Substitutions in a minibinder against a VRR-NUC domain-containing protein

The target is a VRR-NUC domain-containing protein from Pasteurellaceae.

Target sequence: MNEPDFTRAVHKRLSNTVWAWKINDNYMGGIPDAYYRSVNGGRELWVEYKYLKSLPKRANTKIVPALSALQLKMLNDTLQAKQQAVVIIGYESRGIVLENPEEWVQGVAVDTFIERLMGYHQLAGYIESKVLR

Starting binder sequence: SKNLVELNLTKDKDGNVVIKRFTSDLEEAKKIVRALALFFAGGKFSLAEIKDEPGEEPTITFIAEPPKQ

Here is the predicted structure of the unmutated complex.
């Protein structure tokens, strides 16, 4: 399992009420990996995907998403433009959503990460809820 | 399926942003391009060209303005 496989698995669970664009940015390298919107218009969600193959052993170790400076800037630019942006970190067949920009920089402790893990269906439901209002 | 689209952003020989592959729907392509403008030159894109010719991959060409100094 790697980041593209994880992302594809989340996308497979999206209902047909959501448009999903997978973005391969070979131009500047900081654009978020995915963009979602309702087929009925309305709201949008930008997502940067990351994937962890293993977790730190200590419960209080911080898991910080491996964002480049440009990726972080573009996520923050999205929020400044009043659009929605999150980071999703996959681990095995589950993932965590980081909505708070402070979490993008400081991360979350391992025990918080484990507690907040969601399956593919839950992650797809999260994405749908952010765009379908 | 129809609701999942993969986009490739590249630079052509003249420096323009080229988006390869879009939905079969031009209006949906315009929406993602407007959303992408957020990341280029304060959100200013100019649509330069749309090519959807038989036997060729569909392409959309946009020119992004440089960031203001």

None of these binders has been made or tested, so all structures and outcomes are computed predictions.

1. Q: Binder helix residue F39 rests against the target's I31, P32, W46 and M74. Does the F39I variant bind more tightly or more loosely than the starting design, our first baseline?
A: Far more loosely, by prediction. The model finds no reliable placement for this binder, so its contacts are unknown. Isoleucine probably cannot fill the space that the broad ring covers. F39 stays.

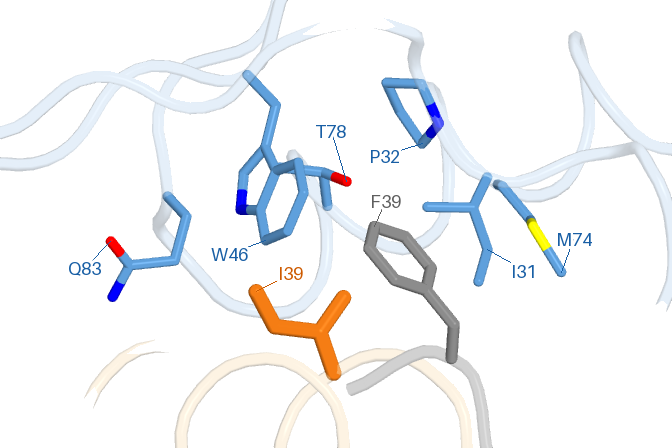
F39I laid onto the baseline pose near target I31, P32, W46 and M74, with the old side chain gray, the new one orange and target residues blue. Throughout, dashed lines are the polar contacts of just the one model drawn; the discussion ignores those that don't recur across predictions.

2. Q: Binder helix residue K31 sits near the target's R37, another positive charge. In the model, does K31M tighten or loosen the complex?
A: Neither; the modelled complex is about as tight, and K31 stays. Methionine removes the like-charge pairing and touches target W21 and R37, but binder E28 and F40 each lose a contact. The gains and losses may cancel.

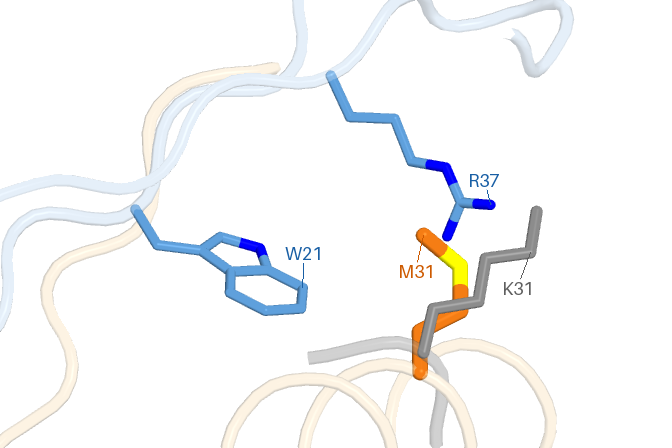
K31M beside target W21 and R37.

3. Q: Binder loop residue K2 has no lasting contact with the target. Is K2E favourable or unfavourable for binding?
A: Neither; it is predicted to be neutral and is not kept. Glutamate finds no partner either, which probably explains why reversing the charge matters so little.

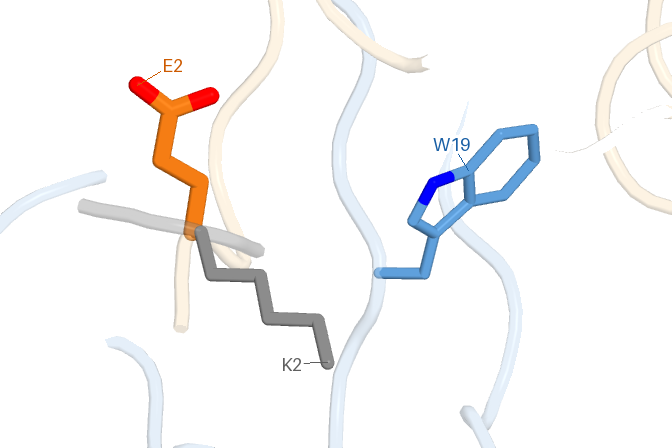
K2E with target W19.

4. Q: L7, in the binder's first strand, touches target W21 and pairs with the backbone of target K22 and N24. Does the L7V variant bind more tightly or more loosely than the baseline?
A: Neither; it is expected to bind about as well, and the baseline stands. Valine keeps these contacts and also meets target I23, so either hydrophobic side chain seems to fit.

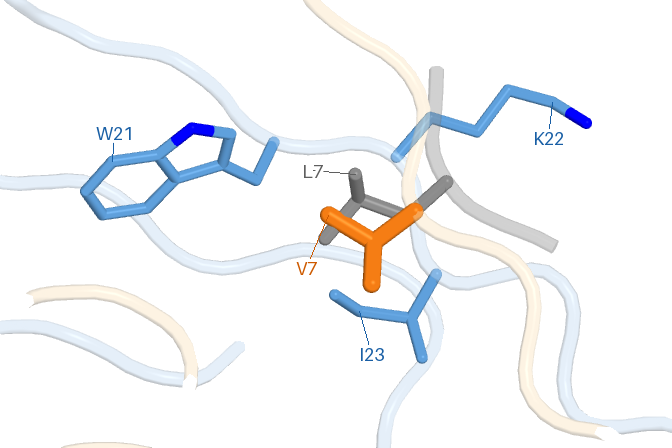
L7V beside target W21, K22 and I23.

5. Q: Binder strand residue L9 forms backbone hydrogen bonds with target N24, N26 and Y27. Does L9K tighten or loosen the modelled complex?
A: It loosens the modelled complex greatly, and L9 stays. No trustworthy pose emerges to show why. One possibility is that a charged side chain is poorly accommodated near the target's nonpolar I23 and I31.

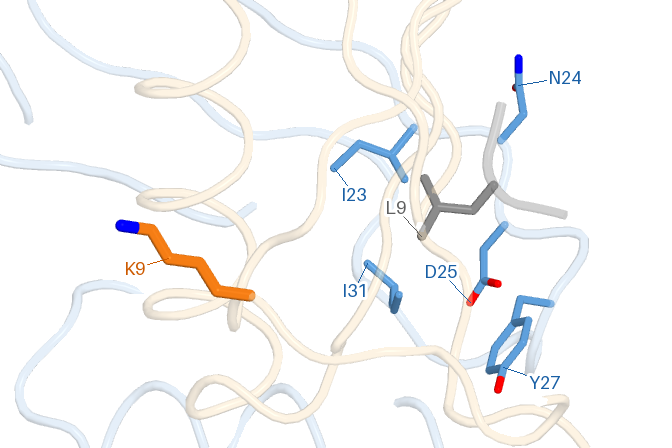
L9K laid onto the baseline pose near target I23, D25, Y27 and I31.

6. Q: Binder helix residue A35 lies against target Y35 and W46. Is A35I favourable or unfavourable for binding?
A: Unfavourable, by prediction, so A35 stays. Isoleucine touches the same rings, but binder E6 loses its salt bridge to target K22, and binder L9 and L38 lose contacts with target Y27 and T78, respectively. The added bulk may push the binder out of position.

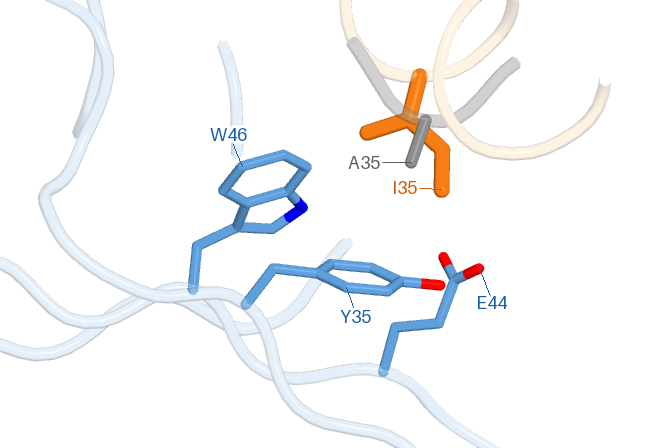
A35I beside target Y35, E44 and W46.

7. Q: Binder loop residue N3 hydrogen-bonds to the backbone of target N16, touches target W19 and pairs its own backbone with target A20. Does the N3W variant bind more tightly or more loosely?
A: Much more loosely in the prediction, so N3 stays. The variant cannot be placed with confidence. A large indole probably cannot reproduce the small amide's fit and hydrogen bond.

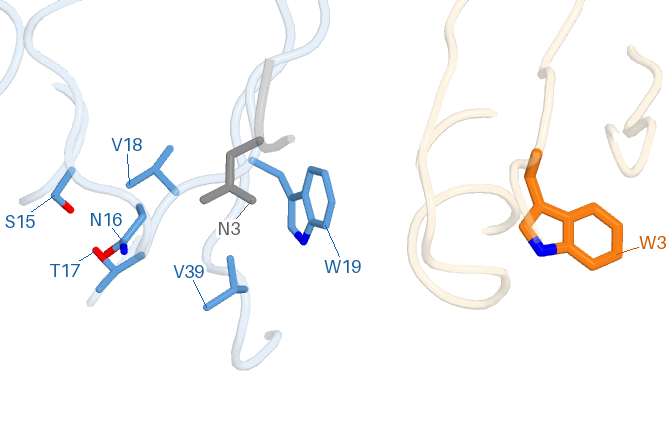
N3W laid onto the baseline pose near target N16, V18, W19 and V39.

8. Q: Binder strand residue L4 contacts target H11 and A20. Does L4Q tighten or loosen the complex?
A: It tightens the computed complex, and L4Q enters the baseline. Glutamine gives up the A20 contact but still lies against H11 and now hydrogen-bonds to its backbone. Leucine's side chain cannot make that bond, which is the likely source of the gain.

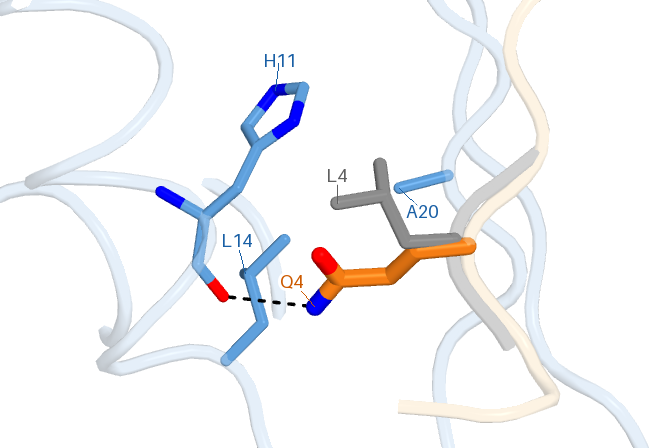
L4Q beside target H11, L14 and A20.

9. Q: Binder loop residue F40 leans on target Y27 and M28. Is F40E favourable or unfavourable for binding?
A: Strongly unfavourable in the model, so F40 stays. Glutamate makes no lasting contact, and others disappear too, including the hydrogen bond from binder G15 to target Y27. A carboxylate, which prefers water, is probably a poor cover for this largely nonpolar patch.

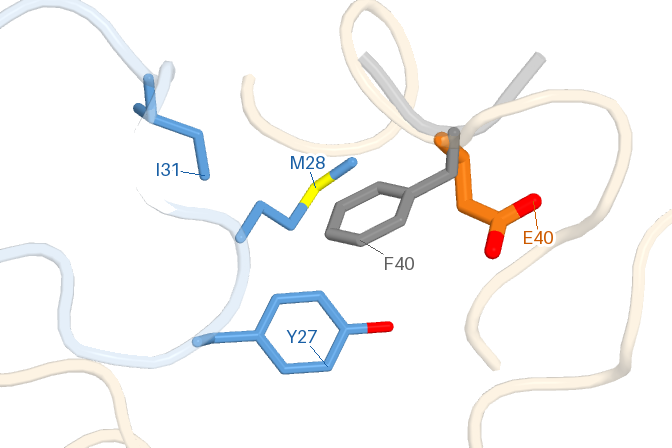
F40E with target Y27, M28 and I31.

10. Q: Binder L7 touches target W21 and pairs with the target strand, binder R21 in the second strand has no steady partner, and binder helix residue I32 touches target W21 and Y35. Does a variant with L7V, R21N and I32F bind more tightly or more loosely?
A: More tightly, by prediction, and all three join the baseline. V7 and F32 keep the old contacts and both reach target I23, while N21 has no lasting contact in this round. Since L7V alone looks neutral in round 4, fuller packing by the F32 ring is a plausible cause, but no variant isolates it.

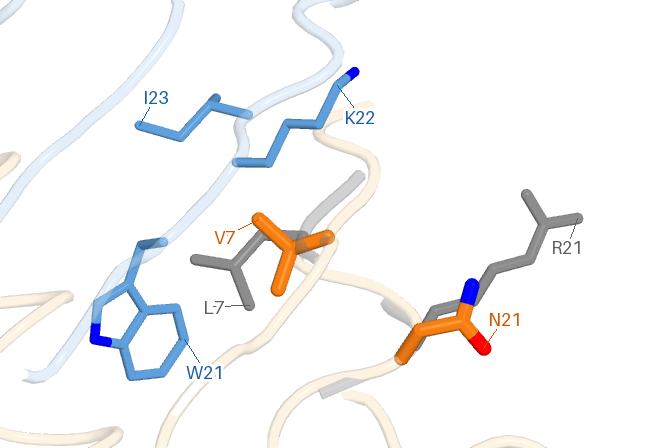
L7V and R21N with target W21, K22 and I23.

11. Q: Binder F32 now sits among target W21, I23 and Y35. Does F32Y tighten or loosen the complex?
A: It loosens the modelled complex sharply, so F32 stays. Tyrosine retains only the W21 contact. Its extra hydroxyl probably lacks room or a hydrogen-bond partner in this hydrophobic site.

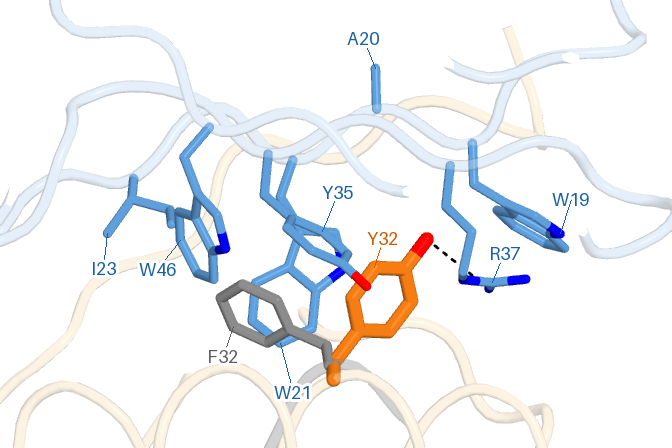
F32Y among target W21, I23, Y35 and W46.

12. Q: Binder helix residue L36 touches target I31 and W46. Is L36A favourable or unfavourable for binding?
A: It is predicted to be unfavourable, and L36 stays. Alanine touches W46 but no longer I31, and binder G15 and L38 lose contacts as well. The shorter side chain likely leaves a gap in the packing.

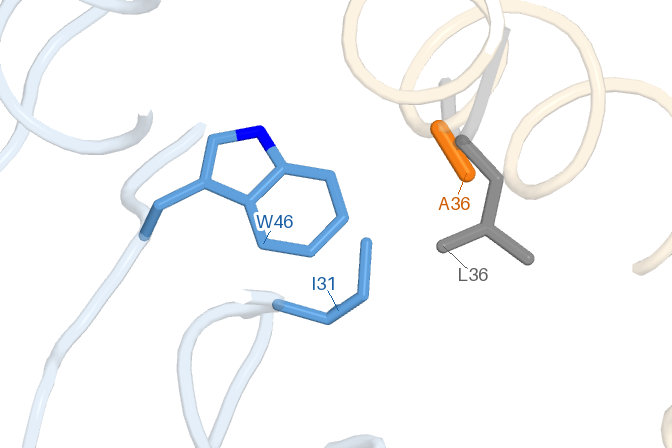
L36A beside target I31 and W46.

13. Q: Binder loop residue G43 makes no persistent contact with the target. Does the G43Y variant bind more tightly or more loosely?
A: Far more tightly, by prediction, and G43Y joins the baseline. Tyrosine hydrogen-bonds to target Y27, although binder E6 loses its bond to target N24 and binder L36 leaves target W46. A large side chain apparently reaches a surface that glycine cannot, though this round does not separate the ring's contribution from the hydroxyl's.

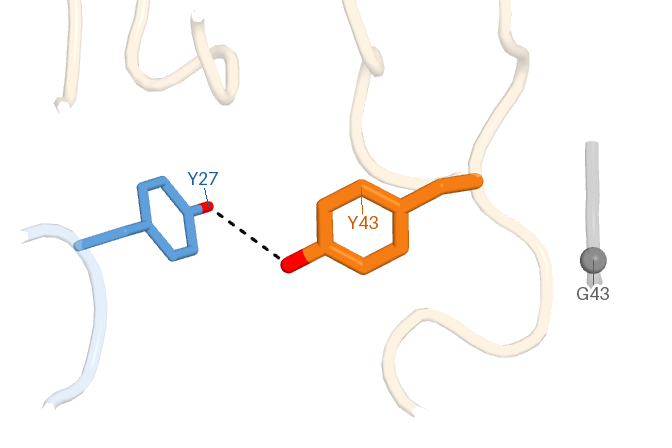
G43Y beside target Y27, with the previous binder laid onto the new pose.

14. Q: Binder L9 pairs with the target backbone at N24, N26 and Y27, binder N16 grazes target Y27, and binder F40 covers target Y27, M28 and I31. Do L9Q, N16Q and F40W together tighten or loosen the complex?
A: They loosen the computed complex, and none is kept. Q9 gains a hydrogen bond to target D25 but loses the backbone bond to Y27, Q16 has no steady partner, and W40 misses I31. Binder G15 and Y43 also lose their bonds to Y27. Disruption around that target residue may be the cause, but no single substitution can be blamed.

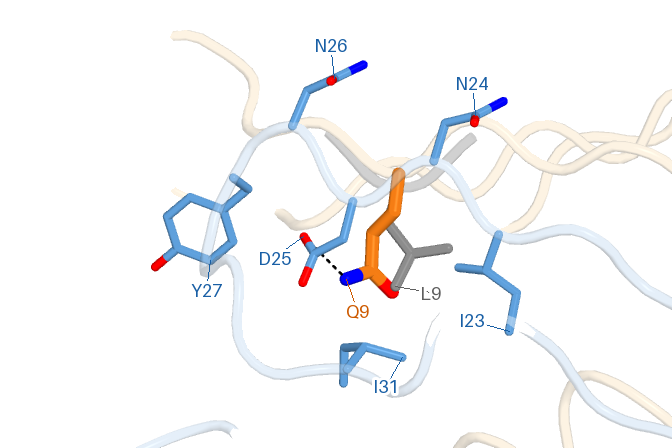
L9Q beside target N24, D25, N26 and Y27.

15. Q: Binder strand residue T10 only brushes target N26 and Y27. Is T10Y favourable or unfavourable for binding?
A: Neither; it looks neutral in the model, and T10 stays. Tyrosine makes equally slight contact, suggesting a peripheral position. Binder L9 and G15 lose hydrogen bonds to target Y27, and the contacts do not explain why this costs so little.

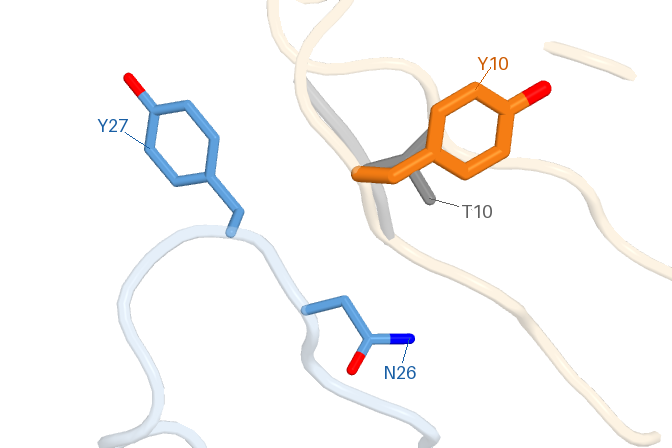
T10Y with target N26 and Y27.

16. Q: Binder N3 contacts target N16, W19 and A20, binder E6 lies against target K22, and binder L9 pairs with target N24, N26 and Y27. Does a variant with N3D, E6L and L9Y bind more tightly or more loosely?
A: Far more loosely, by prediction, so the baseline stands. D3 loses the bond to the N16 backbone, perhaps because aspartate's side chain cannot donate one, while L6 still touches K22. Y9 gains contacts with target I23, D25, M28 and I31, yet binder positions 9, 15, 17 and 40 all lose contacts with target Y27. Those losses may outweigh the new packing, though each substitution's share is unknown.

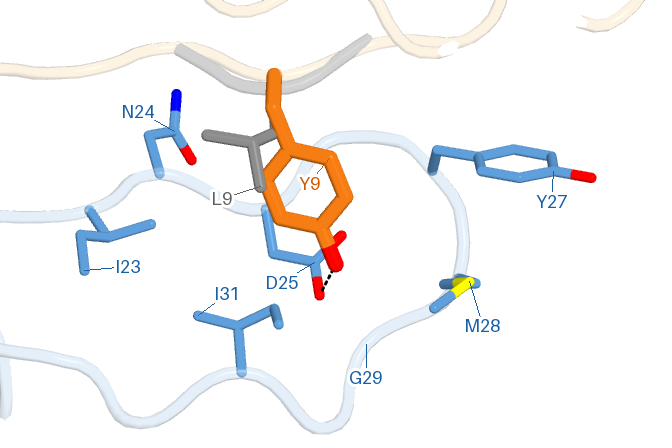
L9Y among target I23, D25, Y27, M28 and I31.

17. Q: Binder V7 contacts target W21 and I23, binder helix residue A29 grazes target W21, and binder F40 covers target Y27, M28 and I31. Do V7A, A29V and F40Y together tighten or loosen the complex?
A: Neither; predicted binding is about the same, and none is kept. A7 loses its packing but keeps its backbone bonds, V29 remains marginal, and Y40 retains the ring's contacts. Binder L9 now touches target I23 and D25, possibly compensating for the smaller A7.

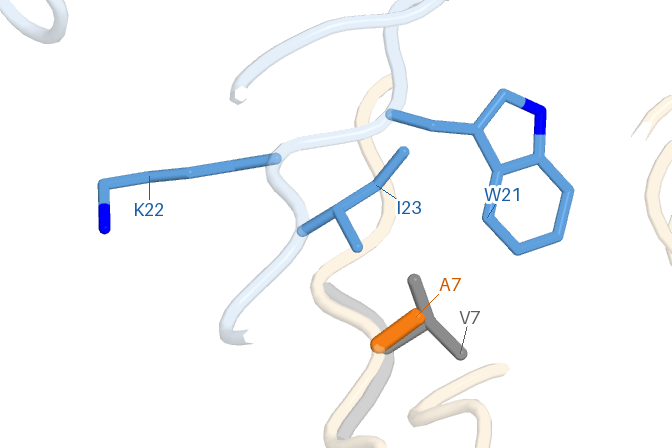
V7A beside target W21, K22 and I23.

18. Q: Binder Y43 hydrogen-bonds to target Y27. Is Y43F favourable or unfavourable for binding?
A: Neither; the computed effect is neutral, and Y43 stays. Phenylalanine lacks the hydroxyl and only skims Y27, while binder L9 gains contacts with target I23 and D25. The hydrogen bond thus seems dispensable. The gain in round 13 may owe more to the ring, or to replacing a flexible glycine.

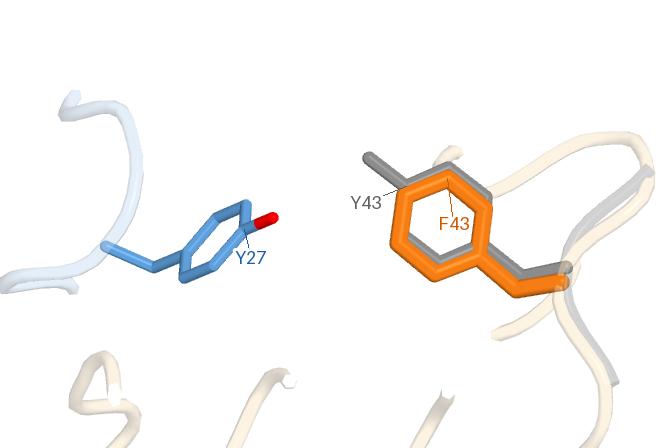
Y43F beside target Y27.

19. Q: Binder helix residue L38 touches target T78. Does the L38T variant bind more tightly or more loosely?
A: Neither; it is predicted to bind about as well, and L38 stays. Threonine makes no lasting contact, so the packing against T78 probably contributes little.

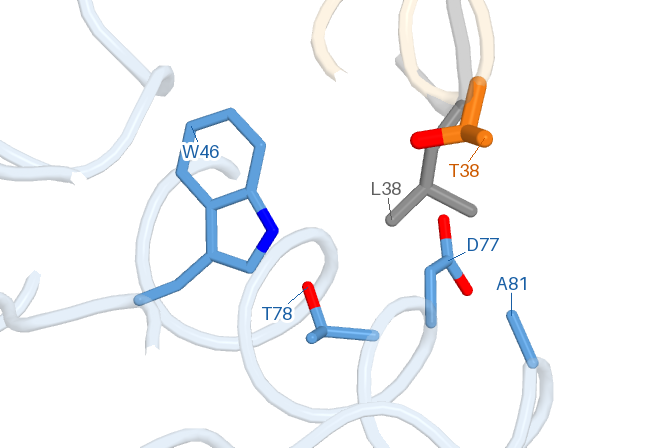
L38T with target W46, D77, T78 and A81.

The best design overall is the baseline set in round 13. It carries L4Q, L7V, R21N, I32F and G43Y, has a confidently modelled interface, and is predicted to bind far better than the start.

Final binder sequence: SKNQVEVNLTKDKDGNVVIKNFTSDLEEAKKFVRALALFFAGYKFSLAEIKDEPGEEPTITFIAEPPKQ

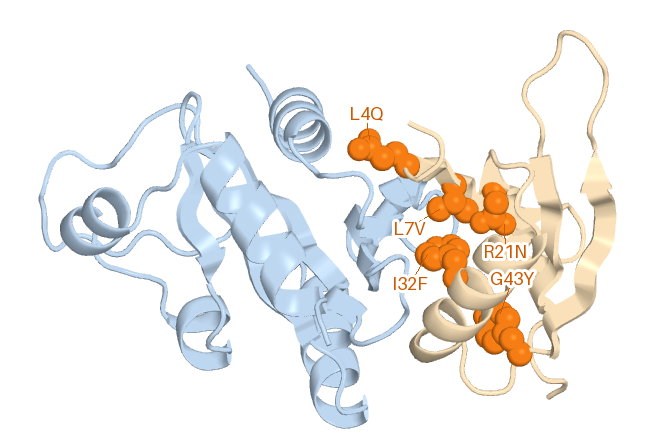
The whole final complex, with the target pale blue, the binder pale orange and the side chains that differ from the start as orange spheres.

The predictions favour a binder whose residues 3 to 9 pair, backbone to backbone, with the target from A20 to Y27. Along this part of the binder they favour amides that can hydrogen-bond to the target backbone at positions 3 and 4, and leucine or valine at 7. Leucine is preferred at 9: lysine fares badly, as do the combinations containing glutamine or tyrosine there. Tryptophan at 3 is also best avoided.

On the binder helix, the predictions favour hydrophobic side chains of closely matched size. Phenylalanine at 32 fits target W21, I23 and Y35, and phenylalanine at 39 covers target I31, P32, W46 and M74. Between them, the binder does better with a small alanine at 35 and a full leucine at 36. Avoid adding a hydroxyl at 32 or bulk at 35, and avoid trimming 36 or 39.

Around target Y27 and M28, the predictions favour aromatic residues in the binder loop: phenylalanine at 40, where tyrosine is tolerated in one combination and glutamate is very costly, and tyrosine or phenylalanine in place of glycine at 43. Binder positions 2, 10, 31 and 38 each accept the one substitution tried with little predicted effect, so they appear to offer more freedom.